Q: The target is a FeoA family protein from Dictyoglomus: MIKKLIEMNKGQKGRVVAIRGGRGKILRLAEMGITPGEEVILLQKSLGPVIIKVKDTNLALGKGLAESILVEVGENGKN

The starting minibinder is: NNPKENFKVVFDEGKSPPDNYLGIIVIIIAIVLGLSDKEFKKMFKNMRKEIKKAKTRKERIKVFKKYTKKLSKEIRKLLFKVLKLMIKKIEEEQ

In silico complex, binder last:
């Protein structure tokens, strides 16, 4: 199922599908390892900012960037 | 267990308001210290109130030190960079 990164639950794993926005936003996120196909884990989402784990790095994303990322999540909807 | 925690901060394009910088500081404190959602939201409210009450850079740094005392030097260094950006934004609006 495809959803926004900000719609993931705390601790949930997902895979980046797309980044919505201009080229500058896409390149900035790619430099940090956020590209289509990359696996991410949502660590925290309150107060606007979102923190995700990508490989061995914790990334704190501002609200605008976080709202631009679409992810695919597995079969975690049963819970 | 004491693995290296690698944090990087990526901001939106354009200007960010001071509360966005503060939000990042508090959310990282919450992750490192294992705070509940209730605890970290309360910390944000309290810290924001203290930052708004402060009139000088020195006073704002004192508030930061109060809330980051338990963190490692490496995390404090990262968050201090975020604090400096926040203070610069506040000063530019004056």
């Amino acid at each position: 199922m495809i959803k926004k990164l900000i719609e993931m639950n705390k601790g949930q794993k997902g895979r980046v599908v797309a980044i919505r926005g201009g080229r500058g936003k896409i390149l900035r996120l790619a430099e940090m390892g956020i590209t289509p196909g990359e696996e991410v884990i949502l660590l925290q989402k309150s107060l606007g900012p979102v923190i995700i784990k990508v490989k061995d790095t914790n990334l704190a994303l501002g609200k605008g960037l976080a709202e631009s990322i679409l992810v695919e999540v597995g079969e975690n909807g049963k819970n | 267990n004491n693995p290296k925690e690698n944090f990087k901060v990526v901001f939106d394009e354009g200007k960010s308001p001071p509360d966005n910088y503060l939000g990042i500081i508090v959310i990282i404190i919450a992750i490192v210290l294992g705070l509940s959602d209730k605890e970290f939201k309360k910390m944000f409210k309290n810290m924001r109130k203290e930052i708004k009450k402060a009139k000088t850079r020195k006073e704002r740094i004192k508030v930061f030190k109060k809330y980051t005392k338990k963190l490692s030097k490496e995390i404090r260094k990262l968050l201090f960079k975020v604090l400096k950006l926040m203070i610069k934004k506040i000063e530019e609006e004056q």

A: All structures here are predicted, and every effect on binding is computed from them rather than measured.

Q: Binder Ile27 rests against target Gln44 and Ile51. Would the binder bind better or worse after Ile27 to Tyr?

A: Worse, the prediction suggests. The mutant has no reliable placement on the target, so its contacts are unknown. The ring may be too bulky here.

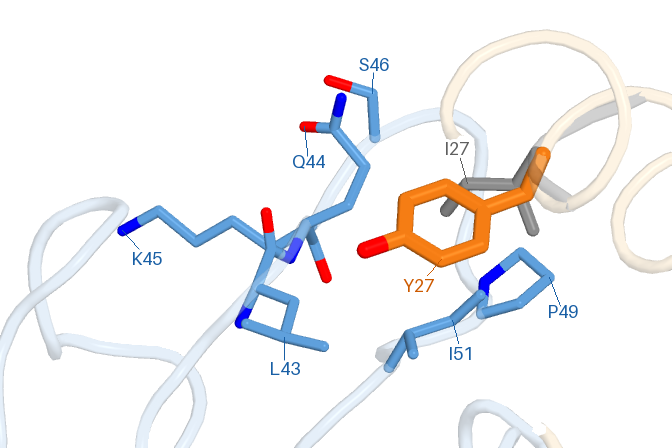
Ile27 to Tyr, overlaid on the earlier pose near target Gln44 and Ile51, with the old side chain gray, the new one orange and target residues blue. The close-ups each come from a single predicted structure, whose polar contacts are dashed; the description keeps to bonds found in a majority of the models.

Q: Binder Phe7, in the strand, lies against target Asn58. Does Phe7 to Gln leave binding intact?

A: No, it impairs predicted binding. No dependable complex emerges, perhaps because a flexible polar side chain cannot replace the ring's broad packing surface.

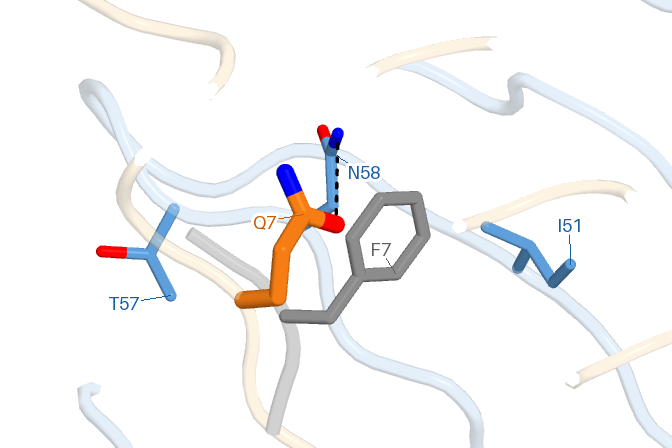
Phe7 to Gln, near target Ile51, Thr57 and Asn58.

Q: Binder Val10 touches target Met32, Leu61 and Leu65, while binder Ala30 has no steady partner. Is binding preserved, improved or reduced following Val10 to Ala and Ala30 to Lys?

A: Improved, as modelled, and both swaps carry forward. Ala10 keeps the Met32 contact and the backbone hydrogen bonds to target Ala60 and Gly62, while Lys30 grazes target Gln44. A smaller residue may help the strands sit together, though neither swap is isolated.

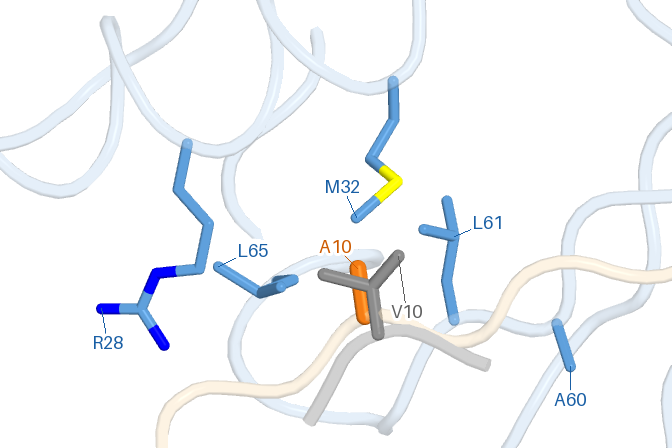
Val10 to Ala, near target Met32, Leu61 and Leu65.

Q: Binder Phe11 hydrogen-bonds through its backbone to target Arg28, and binder Phe40 meets target Ser46 and Leu47. Following Phe11 to Leu and Phe40 to Arg, how does the mutant compare with the best design so far?

A: It is predicted to bind comparably, and neither swap is kept. Leu11 retains the backbone bond, while Arg40 makes no lasting contact. A new bond from binder Asp12 to the backbone of target Leu65 may compensate.

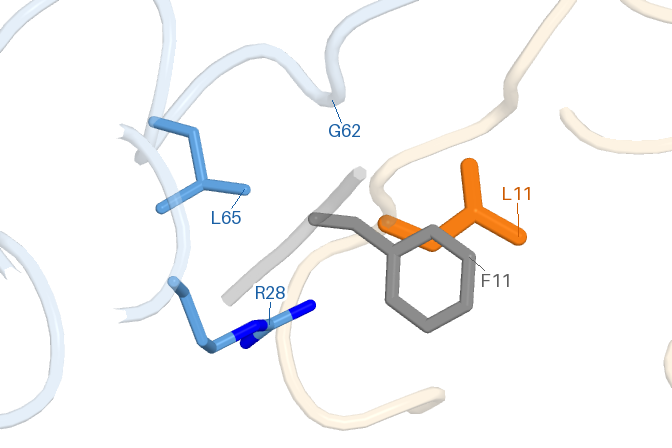
Phe11 to Leu, near target Arg28, Gly62 and Leu65.

Q: Binder Asn20, in the first helix, just brushes target Lys63. Would Asn20 to Tyr make it bind any differently?

A: Yes, more weakly in the prediction, so Asn20 stays. The mutant's placement is uncertain; there may be too little room for a ring.

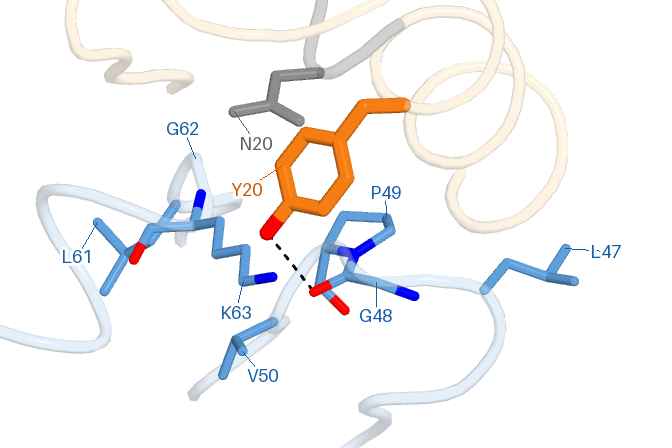
Asn20 to Tyr, near target Pro49, Gly62 and Lys63.

Q: Binder loop residues Lys4 and Glu13 lightly touch target Asn58 and Arg28, respectively. If Lys4 to Ser and Glu13 to Gln were the only differences, would binding remain the same?

A: Yes, it is expected to stay about the same, and neither is adopted. Ser4 has no steady partner, Gln13 still grazes Arg28, and binder Asn6 gains contact with target Thr57. Neither charge seems essential.

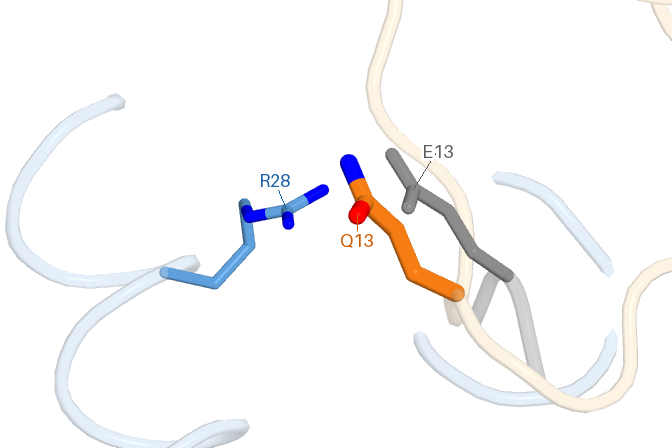
Glu13 to Gln, beside target Arg28.

Q: Binder Lys8 lies against target Met32 and Thr57 and pairs its backbone with Asn58 and Ala60. Would binding be better or worse after Lys8 to Arg?

A: Neither, it is predicted to be similar, so Lys8 stays. Arginine, also long and positive, keeps those contacts, although binder Pro3 and Asn6 lose hydrogen bonds to target Asn58 and Asp56.

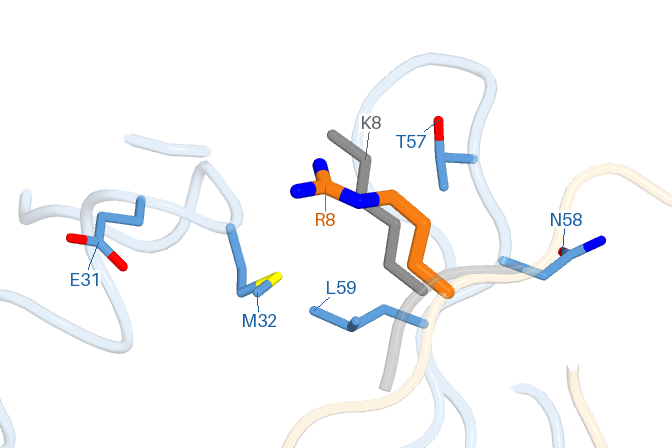
Lys8 to Arg, near target Met32, Thr57 and Asn58.

Q: Binder Phe7 meets target Asn58, and binder Ile27 meets target Gln44 and Ile51. Does pairing Phe7 to Leu with Ile27 to Thr leave binding intact?

A: No, predicted binding is badly impaired, with no trustworthy pose. Both side chains shrink, which may remove useful packing, but their effects cannot be separated.

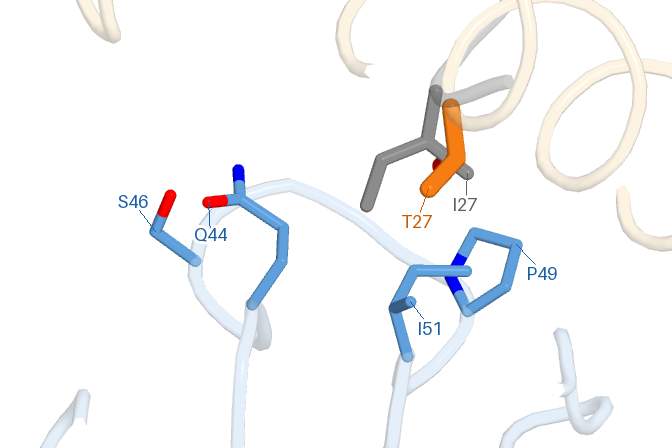
Ile27 to Thr, near target Gln44, Pro49 and Ile51.

Q: Binder Lys30 skims target Gln44, which binder Ile27 also touches. Is binding preserved, improved or reduced following Ile27 to Phe and Lys30 to Ala?

A: Greatly reduced, by the prediction, and no convincing complex forms. Crowding by a ring at position 27 would fit the tyrosine result, though losing Lys30 may contribute.

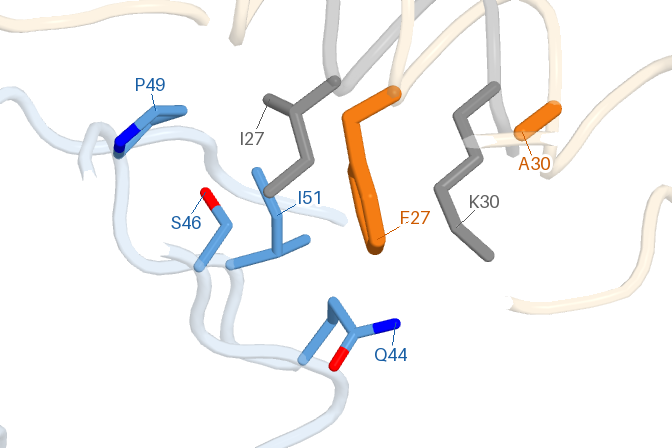
Ile27 to Phe and Lys30 to Ala, near target Gln44 and Ile51.

Q: Binder Ile27 sits on target Gln44 and Ile51, and binder Phe40 on target Ser46 and Leu47. Following Ile27 to Gln and Phe40 to Met, how does binding compare?

A: It is predicted to be far better, making this the best design so far. Gln27 touches target Gln44, Lys45, Leu47 and Ile51 and hydrogen-bonds to the backbone of Leu47 and Pro49. Met40 lies against Gln44 and Leu47. Binder Val26 also reaches Leu47, and binder Asn20 engages target Gly62 and Lys63. The glutamine amide probably suits the loop's exposed backbone, but methionine may share the credit.

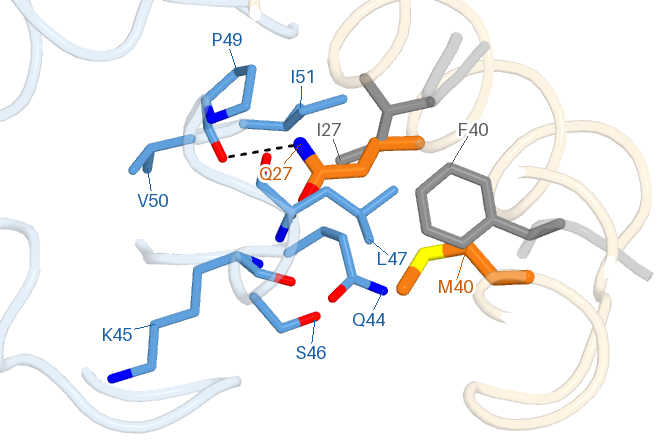
Ile27 to Gln and Phe40 to Met, near target Gln44, Leu47 and Pro49.

Q: Binder Phe7 now touches target Ile51 and Asn58, while binder Gln27 bonds to that loop. Would Phe7 to Tyr with Gln27 to Leu change binding?

A: Yes, it is modelled as weaker, so both are dropped. Tyr7 hydrogen-bonds to Asn58 but leaves Ile51. Leu27 still nestles against the loop but cannot make the amide's hydrogen bonds, a plausible cause that this pair does not isolate.

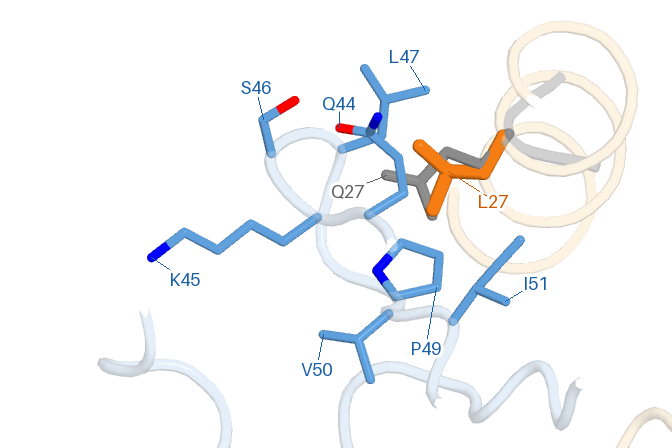
Gln27 to Leu, near target Leu47, Pro49 and Ile51.

Q: Binder Glu13 grazes target Arg28, and binder Ile28 rests on target Ala60. Would binding be better or worse after Glu13 to Trp and Ile28 to Tyr?

A: Far worse in the prediction, with no reliable pose to inspect. Tyrosine may crowd the spot where the helix meets the target's strand, though tryptophan could also be responsible.

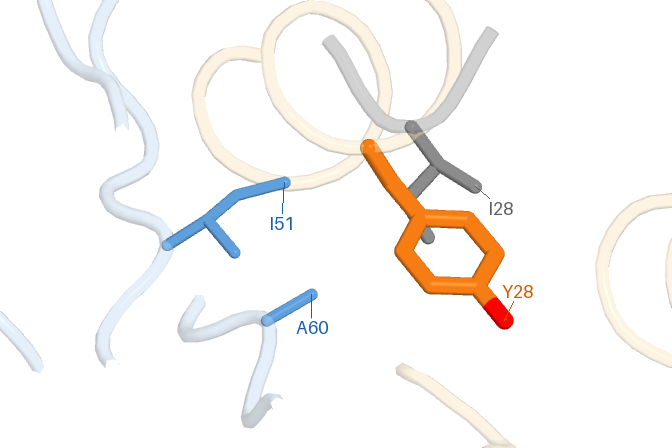
Ile28 to Tyr, overlaid on the earlier pose near target Ile51 and Ala60.

Q: Binder Lys8 now contacts target Met32, Thr57 and Leu59, and binder Val9 contacts target Ala60. Does Lys8 to Arg with Val9 to Leu leave binding intact?

A: No, computed binding suffers. Arg8 loses Leu59, Leu9 only skims the target, and binder Asp12 and Asn20 lose contacts along target Gly62 to Gly64. Arginine alone makes little difference in an earlier design, so suspicion falls on leucine, which generally favors strands less than valine does.

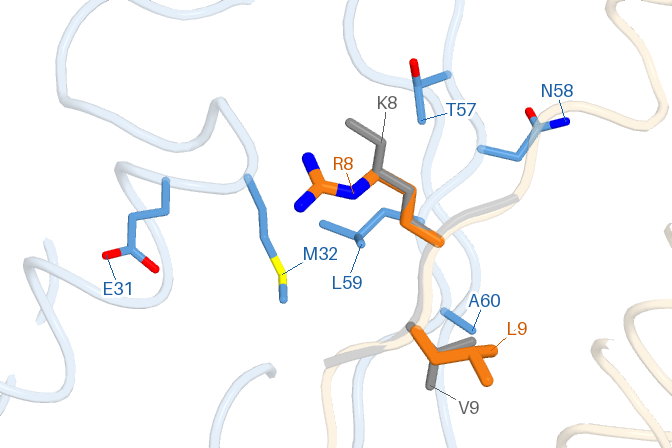
Lys8 to Arg and Val9 to Leu, near target Met32, Leu59 and Ala60.

Q: Binder Met40, in the second helix, touches target Gln44 and Leu47. If Met40 to Leu were the only difference, would binding remain the same?

A: Yes, about the same is predicted, and Met40 stays. Leucine keeps both contacts, suggesting that either hydrophobic side chain fits. Binder Lys30 replaces binder Asp37 in hydrogen-bonding to Gln44.

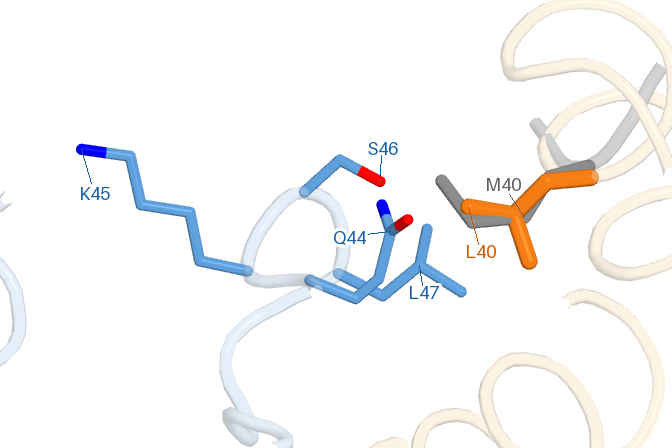
Met40 to Leu, near target Gln44 and Leu47.

Q: Binder Phe11, just past the strand, bonds to target Arg28 through its backbone. Is binding preserved, improved or reduced following Phe11 to Val?

A: Improved, as computed, so Val11 carries forward. The Arg28 bond persists, binder Asp12 takes over target Gly62 and Lys63 from binder Asn20, and binder Lys30 takes over the bond to target Gln44 from binder Asp37. Valine adds no contact itself, so it may act by shaping the loop.

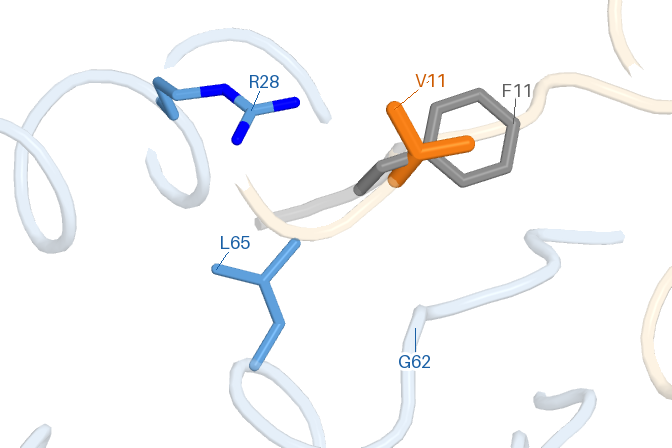
Phe11 to Val, near target Arg28, Gly62 and Leu65.

Q: Binder Asp37 forms a salt bridge with target Lys10, and binder Phe44 leans on target Leu47. Following Asp37 to Asn and Phe44 to Arg, how does the mutant compare with the best design so far?

A: It is predicted to bind far worse. Asn37 loses the salt bridge, Arg44 scarcely reaches Leu47, and binder Phe7 and Asp12 shed contacts too. Losing the charge pair, the hydrophobic cover or both could explain it.

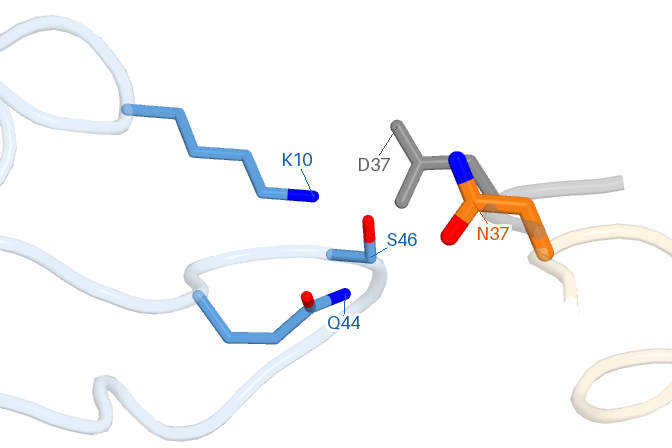
Asp37 to Asn, near target Lys10, Gln44 and Ser46.

Q: Binder Asp12 hydrogen-bonds to the backbone of target Lys63, Gly64 and Leu65, while binder Asp37 pairs with target Lys10. Would Asp12 to Thr with Asp37 to His make it bind any differently?

A: Yes, much more weakly by the prediction, and its placement is unresolved. Aspartate suits the free backbone NH groups at the start of a helix, so threonine may cap this target helix poorly. Removing the charge opposite Lys10 could matter too.

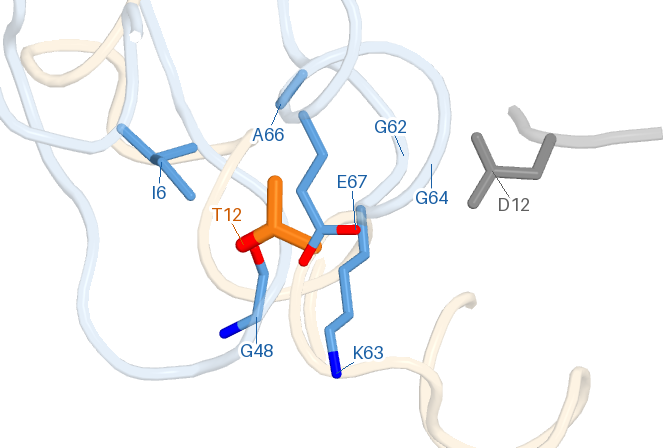
Asp12 to Thr, overlaid on the earlier pose near target Gly62, Lys63 and Gly64.

Q: Binder Phe7 covers target Ile51 and Asn58, and binder Ala10 touches target Met32 while pairing with Ala60 and Gly62. If Phe7 to Asn and Ala10 to Ile were the only differences, would binding remain the same?

A: No, it is expected to fall sharply, and no credible pose appears. Losing the ring and enlarging position 10 both fit earlier trends, so neither takes sole blame.

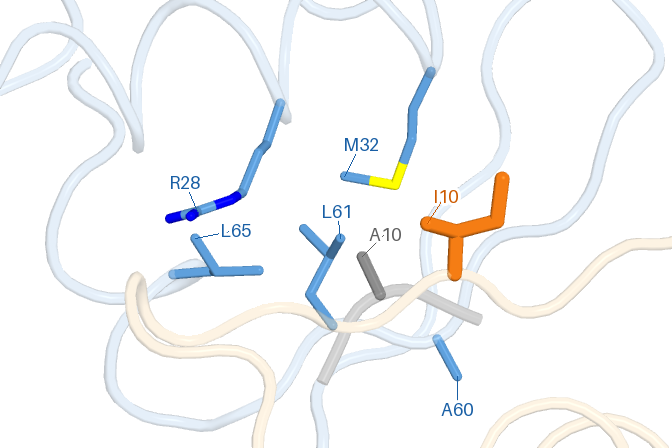
Ala10 to Ile, near target Met32, Leu61 and Leu65.

Q: Which design comes out best overall?

A: The one combining Val10 to Ala, Phe11 to Val, Ile27 to Gln, Ala30 to Lys and Phe40 to Met. It is predicted to bind far better than the start, with a confidently modelled interface.

Its sequence is: NNPKENFKVAVDEGKSPPDNYLGIIVQIIKIVLGLSDKEMKKMFKNMRKEIKKAKTRKERIKVFKKYTKKLSKEIRKLLFKVLKLMIKKIEEEQ

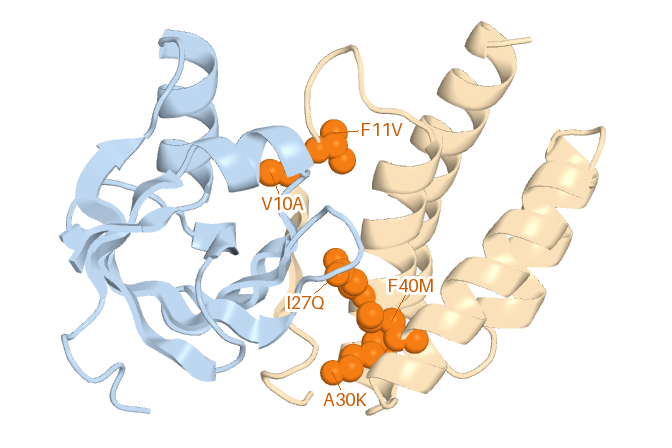
The final complex, with the target pale blue, the binder pale orange and side chains that differ from the start as orange spheres.

Q: What does this target want from a binder?

A: The predictions favor a binder strand, residues 6 to 10, paired with the target's backbone from Asn58 to Gly62. It does best with Phe7, Val9 and a small Ala10, followed by Val11 and an Asp12 that caps the target helix. Position 8 can take lysine or arginine.

From the binder's helices, they favor Gln27 bonding to the backbone of target Leu47 and Pro49, Ile28 against target Ala60, methionine or leucine at 40 and Phe44 around target Leu47, and an acidic residue at 37 facing target Lys10.

They disfavor rings at binder positions 20, 27 and 28, amides at 7, extra bulk at 9 and 10, and losing Asp12, Asp37 or Phe44, though many of these preferences rest on paired swaps.